Side-chain recognition between a nanobody and holo-[acyl-carrier-protein] synthase

The target is holo-[acyl-carrier-protein] synthase from Synergistota: MIIGVGVDMCSIARMRGKIGVPGFLERVFVEEELEYAMGRHDPAQSLAASFAAREAVAKAFGIGLARMGFKGAWVRRTSSGPVVCLDDKMVKYGEGIGLRSVHLSITHEGGMALAFVVLEGDG

The starting binder is a nanobody (VHH): EVQLVESGGGLVQPGGSLTLSCAASGFTFSNYYMAWYRQAPGKKRELVAFISRSGKTSYMDSVKGRFTISRDNAKNSVYLQMNSLRAEDTAVYYCAAINSSKPKSSWGQGTLVTVSS

The two are predicted to dock like this:
């Protein structure tokens, strides 16, 4: 059953400005997200999607990003598309609410990155 | 303590070249992504070039084809080769070290590049 949903959008232009802020990249993103983004034509596009995905995950769990932490969830890019990864704390939290799967879809349009997250589980 | 020291800035004519250097100490250099940022008077600091631990690079659009970032892990150094310099490249250039597992900001003091006749 669906036990949570979350959606968020992040401006790519605003993300491009944030990249210049001291400490932002290393505070917000995990290593594999930085490695992926730096191989792209416009790293801000990939990073905006990763940021929107964090917000969407936090909304889907019903907690704030401050409680989850920026690195409580991240995006892994695979050959079959982007997936959500959870840190050990969030895995344990998910088990406590019957979480079985996290589904992620990302799109870009009109200078925005959008992430949609569905939590599937036993309730 | 992480230390970054930029050098190589100066006054140069339009169309000229400069090489900036950044010497790093106090951390395991090979574990860090390195970047050059710049800040012109009255402007926000912006990312100029980025180099991953494995040597993958990314550049802002206005410097692509003119600037080259490189690193030498044996010398704990990162470089920015700047060619075909323009007046709009005038700025203080900062070296930054980035590691997502150690999120303290690490920035140098900056080196001034002035492109003027």
């Amino acid at each position: 059953m669906i036990i949570g949903v979350g959606v968020d959008m992040c401006s790519i232009a605003r993300m491009r400005g944030k990249i210049g802020v001291p400490g932002f990249l290393e505070r917000v993103f995990v290593e594999e997200e930085l490695e992926y983004a730096m191989g792209r034509h416009d790293p801000a596009q990939s990073l905006a999607a990763s940021f929107a995905a964090r917000e969407a995950v936090a909304k889907a769990f019903g907690i704030g990003l401050a409680r989850m932490g920026f690195k409580g969830a991240w995006v892994r890019r695979t050959s079959s598309g982007p997936v959500v990864c959870l840190d050990d704390k969030m895995v344990k939290y998910g088990e406590g609410i019957g979480l079985r799967s996290v589904h992620l879809s990302i799109t870009h349009e009109g200078g925005m990155a959008l992430a949609f997250v569905v939590l599937e589980g036993d309730g | 303590e992480v230390q970054l020291v930029e050098s190589g800035g100066g006054l140069v004519q339009p169309g000229g070249s400069l090489t900036l250097s950044c010497a790093a100490s106090g951390f395991t250099f090979s574990n860090y992504y390195m970047a050059w940022y710049r800040q012109a008077p009255g402007k926000k600091r912006e990312l100029v070039a980025f180099i991953s631990r494995s040597g993958k690079t990314s550049y802002m659009d206005s410097v692509k084809g003119r600037f080259t970032i490189s690193r030498d892990n044996a010398k704990n150094s990162v470089y920015l080769q700047m060619n075909s310099l323009r007046a709009e490249d005038t700025a203080v250039y900062y070296c930054a070290a980035i590691n997502s597992s150690k999120p303290k900001s690490s920035w140098g003091q900056g080196t001034l590049v002035t492109v003027s006749s």

All structures and effects on binding described here are computed, not measured. Residues are numbered sequentially along each chain, without an antibody numbering scheme.

The nanobody sits across a patch of helices and loops. Its Tyr33 in CDR1 and Arg53, Ser54 and Lys56 in CDR2 engage the target's acidic pair, Glu31 and Glu35, while its Phe50 and Ser58 rest on target Met38. From CDR3, Ile98 and Ser100 meet target Glu26, and framework residues cover target Ile19, Gly20 and Pro22. Each trial alters the best design so far, called the parent, and is compared with it.

1. Tyr33 to Phe with Arg53 to Lys outperforms the starting design in silico. Binder position 33 gives up hydrogen bonds to target Glu31 and Glu35 and lies against Leu34, Glu35 and Met38, while the lysine preserves the salt bridge to Glu31. This trial cannot apportion the credit, and both substitutions are carried forward.

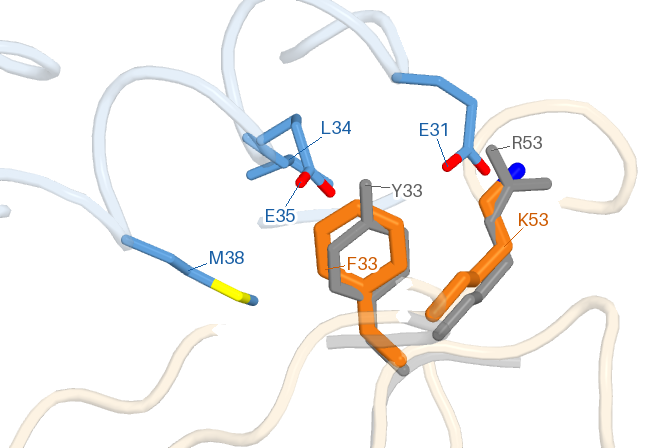
Tyr33 to Phe and Arg53 to Lys, with old side chains gray, new ones orange, and target Glu31, Leu34, Glu35 and Met38 blue. Only one of the repeated predictions is pictured each time, with dashes for its possible hydrogen bonds; the text follows the consensus of the predictions, so the two can differ.

2. Ser58 to Gly with Ser106 to Asn leaves predicted stability about the same. Glycine nearly loses touch with target Met38, and CDR3 position 106 has no lasting partner in either form. Small gains and losses elsewhere may cancel, and the parent stays.

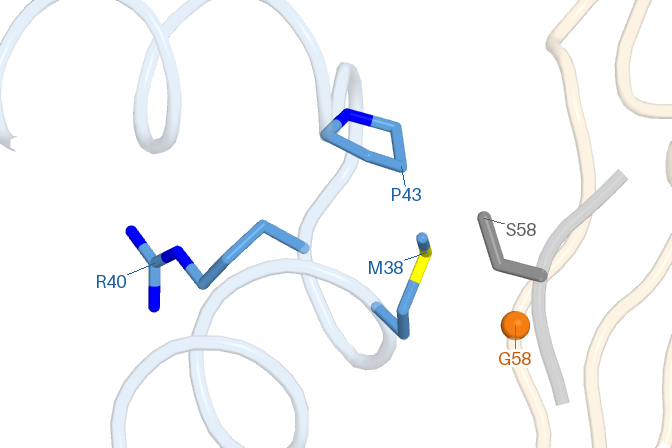
Ser58 to Gly beside target Met38, Arg40 and Pro43.

3. Phe33 to Ala with Asn99 to Lys underperforms severely in silico. The variant cannot be placed reliably on the target, so its contacts are unknown. Removing the ring from target Leu34, Glu35 and Met38 is a plausible cause, but the CDR3 lysine may also contribute.

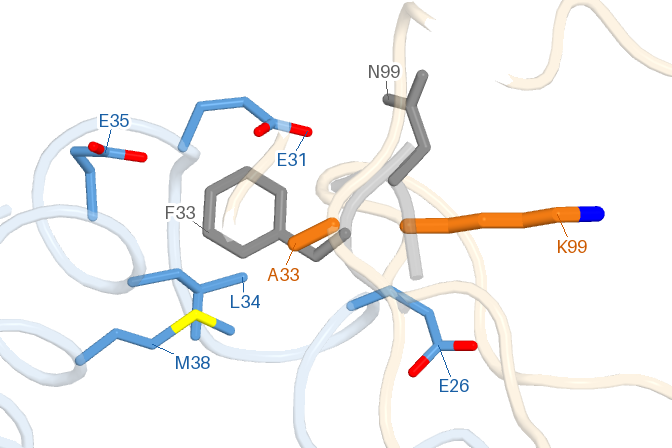
Phe33 to Ala and Asn99 to Lys, overlaid on the parent's pose near target Glu26, Glu31, Leu34, Glu35 and Met38.

4. Ser52 to Thr is predicted to stabilize the complex greatly. Both forms of this CDR2 residue hydrogen-bond to target Glu35, but threonine also presses against Glu35 and Met38. Its extra methyl group probably fills space without sacrificing the hydroxyl. Nearby, binder Ser58 now bonds to the backbone of target Met38, and binder Lys56 loses its salt bridge. Thr52 joins the parent.

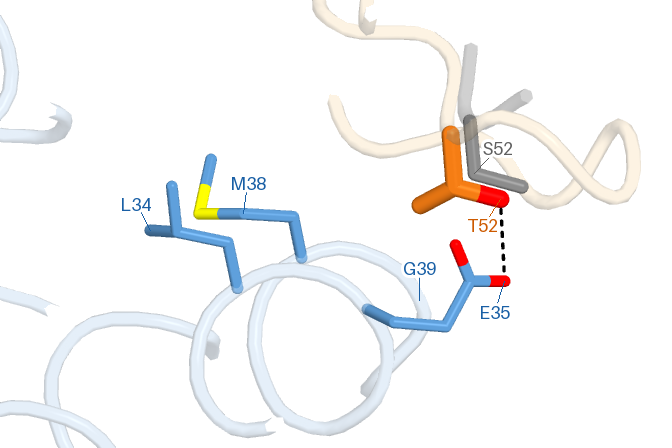
Ser52 to Thr among target Leu34, Glu35, Met38 and Gly39.

5. Thr52 to Asn underperforms the parent in silico. Asparagine still bonds to target Glu35 but no longer touches Met38, and binder Ser54 loses its own bond to that glutamate. The polar amide seems a poorer neighbor for methionine than a methyl group.

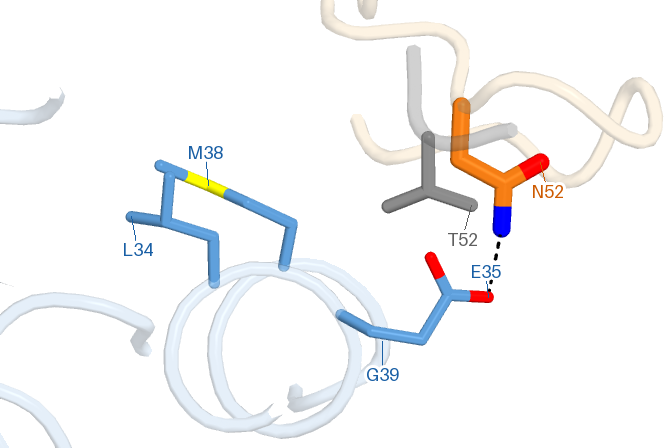
Thr52 to Asn among target Leu34, Glu35, Met38 and Gly39.

6. Together, Phe50 to His and Thr52 to Val are predicted to destabilize the complex strongly. Histidine gains a hydrogen bond to the backbone of target Met38 but loses contact with Leu25. Valine keeps threonine's packing yet cannot bond to target Glu35. Either loss could be responsible.

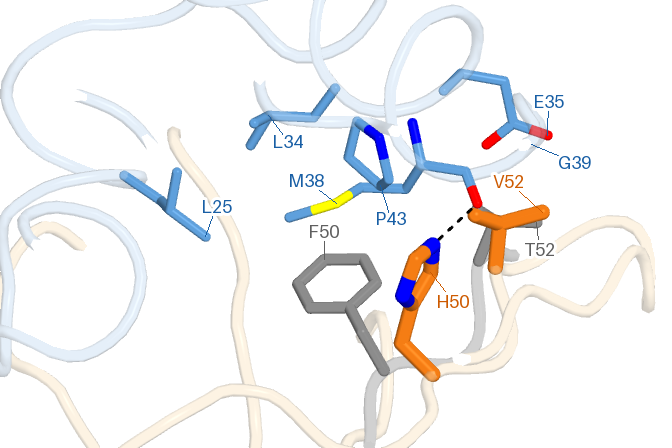
Phe50 to His and Thr52 to Val facing target Leu25, Glu35 and Met38.

7. With Asn99 to Arg, the design underperforms in silico. In CDR3, asparagine only grazes target Glu26, and arginine merely brushes Glu26 and Glu31 without forming a salt bridge. These contacts do not explain the decline.

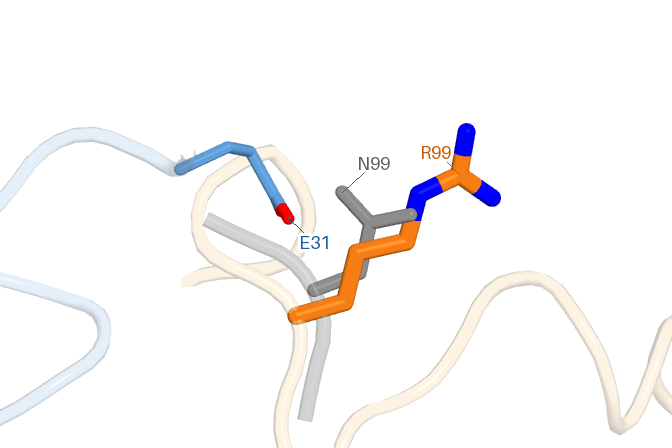
Asn99 to Arg near target Glu31.

8. Pro103 to His outperforms the parent in silico. The CDR3 proline leans on target Glu26, whereas histidine lies against target Lys71 and hydrogen-bonds to it. A ring able to accept a hydrogen bond probably suits the lysine, and binder Ser100 picks up contact with target Glu26. His103 is carried forward.

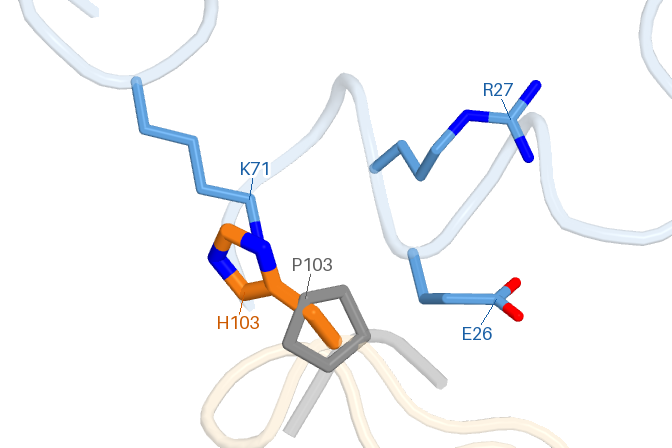
Pro103 to His with target Glu26, Arg27 and Lys71.

9. For Ser101 to Tyr with Ser105 to Asn, a large destabilization is predicted. In the parent's CDR3, Ser101 scarcely reaches target Glu31, while Ser105 bonds to target Glu26 through backbone and side chain. The variant has no dependable binding geometry, so added bulk and broken bonds remain only possible causes.

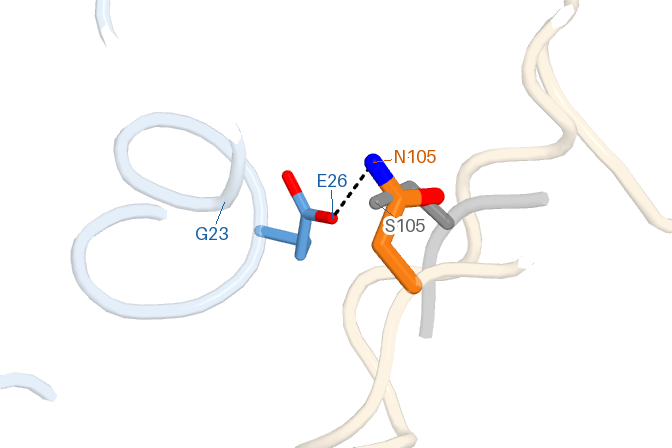
Ser105 to Asn near target Gly23 and Glu26.

10. Phe33 to Tyr underperforms by a wide margin in silico. The restored tyrosine hydrogen-bonds to target Glu35 and the Glu31 backbone, but keeps phenylalanine's packing only with Leu34. Binder Lys53 and Ser58 also lose hydrogen bonds. This isolated reversal supports phenylalanine, and suggests that accommodating the hydroxyl costs more than its bonds return.

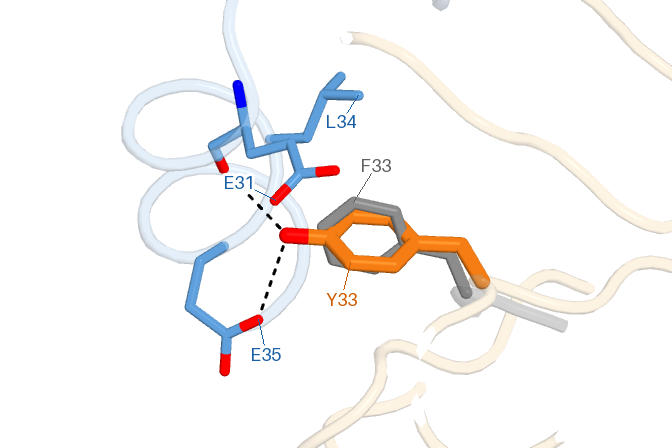
Phe33 to Tyr against target Glu31, Leu34 and Glu35.

11. Ser101 to Thr roughly matches the parent in silico. A marginal contact with target Glu31 becomes a hydrogen bond from the binder's backbone, with no evident benefit. Serine is retained.

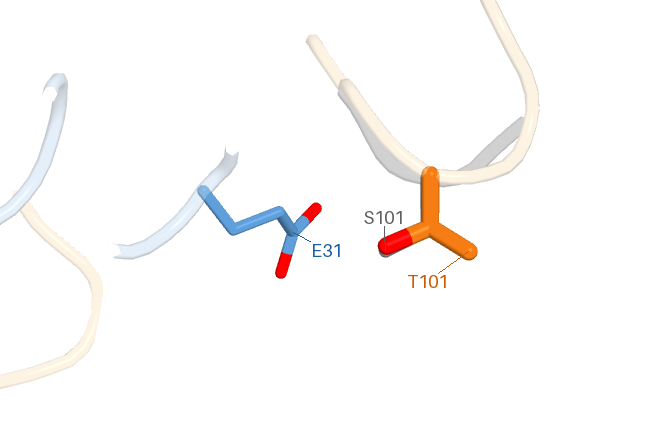
Ser101 to Thr beside target Glu31.

12. Lys53 to Val is predicted to destabilize the complex sharply. The short, neutral side chain cannot form the salt bridge to target Glu31, and the backbone bond to target Glu35 also disappears. Since arginine and lysine both make that bridge, reach and positive charge appear to matter here.

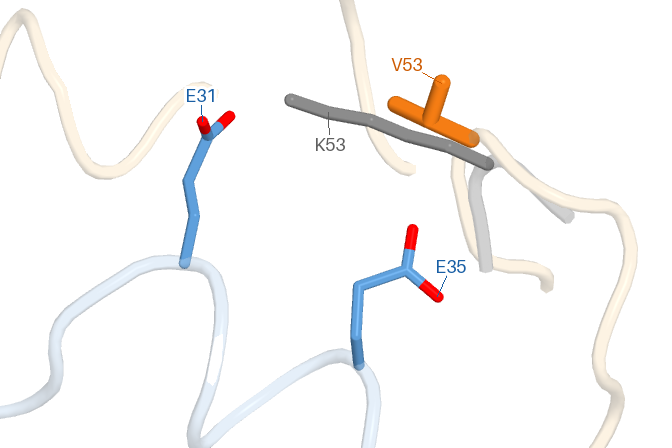
Lys53 to Val opposite target Glu31 and Glu35.

13. Ser100 to Lys heavily underperforms in silico. The serine hydroxyl bonds to target Lys71 and the backbone of Phe29. Lysine loses both bonds and the contact with target Glu26, although its backbone still engages Lys71. Despite the surrounding glutamates, this niche seems to need a small hydroxyl more than a positive charge.

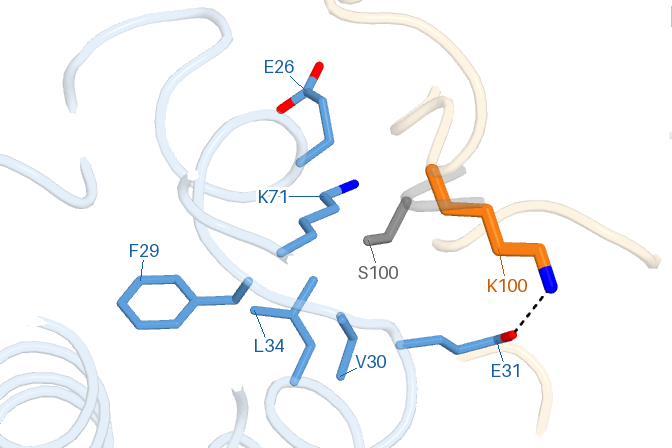
Ser100 to Lys amid target Glu26, Phe29, Glu31 and Lys71.

14. Pairing Phe50 to Tyr with Ser58 to Asn is predicted to destabilize the complex greatly. The ring still meets target Leu25 and Met38, and asparagine adds a bond to the backbone of target Arg40. Binder Lys64 loses its bond to the target His41 backbone, but the contacts hardly account for so large an effect.

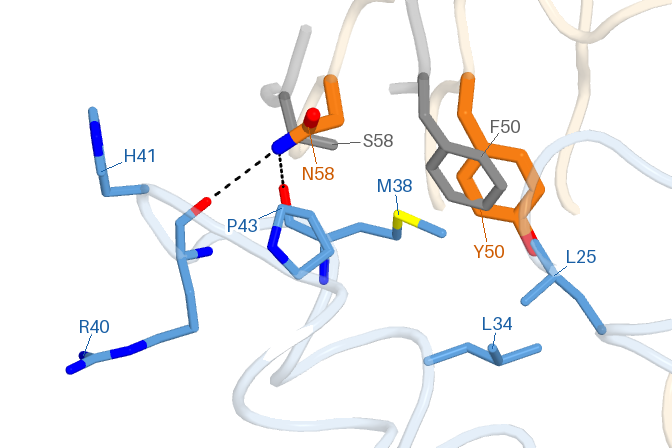
Phe50 to Tyr and Ser58 to Asn near target Leu25, Met38, Arg40, His41 and Pro43.

15. Ser100 to Thr with Ser105 to Tyr far underperforms the parent in silico. Threonine bonds to the backbone of target Glu31 in place of serine's side-chain bonds to Phe29 and Lys71. Tyrosine trades hydrogen bonds with target Glu26 for packing along Pro22, Gly23 and Glu26, and binder His103 loses its hydrogen bond. The polar network of CDR3 appears disrupted, though neither substitution can be blamed alone.

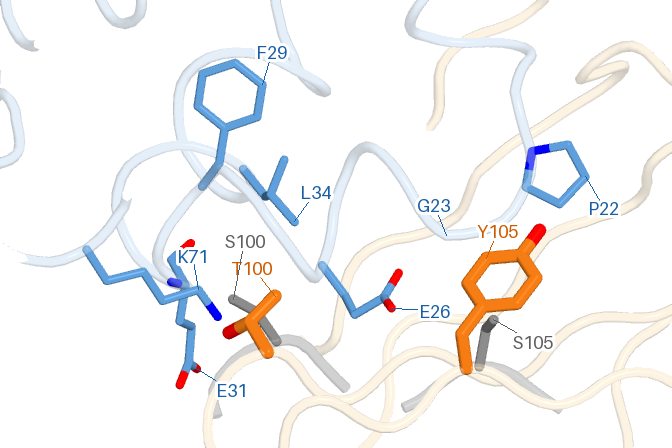
Ser100 to Thr and Ser105 to Tyr with target Pro22, Glu26, Phe29, Glu31 and Lys71.

16. Ser58 to Asp is predicted to be strongly destabilizing. Aspartate touches target Met38 and Pro43 but loses serine's hydrogen bond to the Met38 backbone. A carboxylate cannot donate to a backbone carbonyl, and its charge is probably costly between these nonpolar side chains.

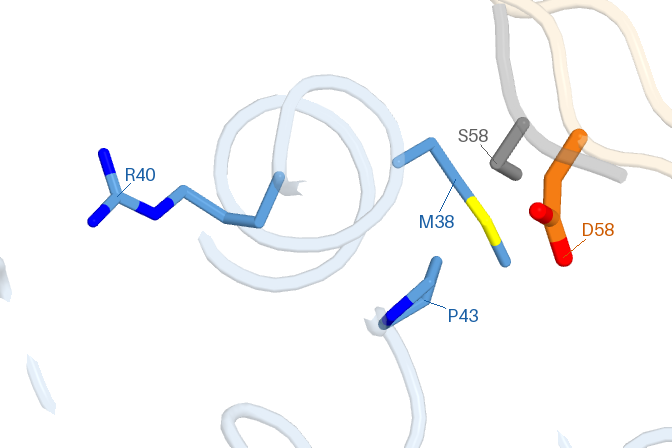
Ser58 to Asp beside target Met38, Arg40 and Pro43.

The best design is the one from trial 8, combining Tyr33 to Phe, Ser52 to Thr, Arg53 to Lys and Pro103 to His. It far outperforms the start in silico, and its interface is predicted with confidence.

Its sequence is: EVQLVESGGGLVQPGGSLTLSCAASGFTFSNYFMAWYRQAPGKKRELVAFITKSGKTSYMDSVKGRFTISRDNAKNSVYLQMNSLRAEDTAVYYCAAINSSKHKSSWGQGTLVTVSS

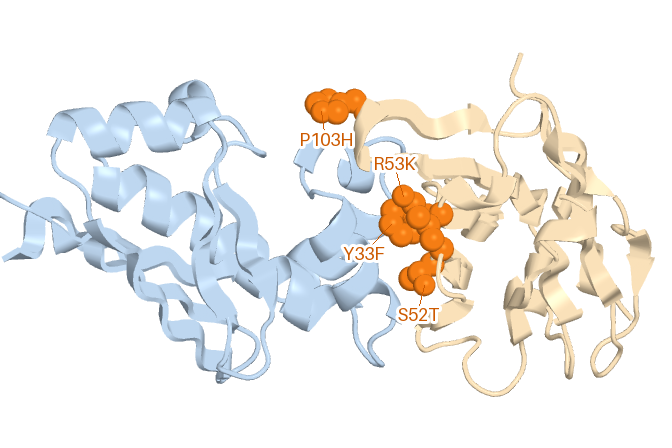
The final complex, with the target pale blue, the binder pale orange and side chains that differ from the start as orange spheres.

Against this target, the predictions favor close packing along the helix bearing Glu31, Leu34, Glu35 and Met38, supported by well-placed polar groups. On the binder, this means phenylalanine at 33, threonine with both its methyl and hydroxyl at 52, and a long positive side chain at 53. Phe50 and Ser58 complete this face, although the former is varied only in pairs and glycine is tolerated at 58 in an earlier parent. In CDR3, the favored arrangement has serines at 100 and 105 and histidine at 103, together bonding to target Glu26, Phe29 and Lys71.

The predictions disfavor tyrosine at binder position 33, asparagine at 52, valine at 53, aspartate at 58, and long basic residues at 99 or 100. An added hydrogen bond, or a positive charge near the target's glutamates, does not by itself improve predicted binding.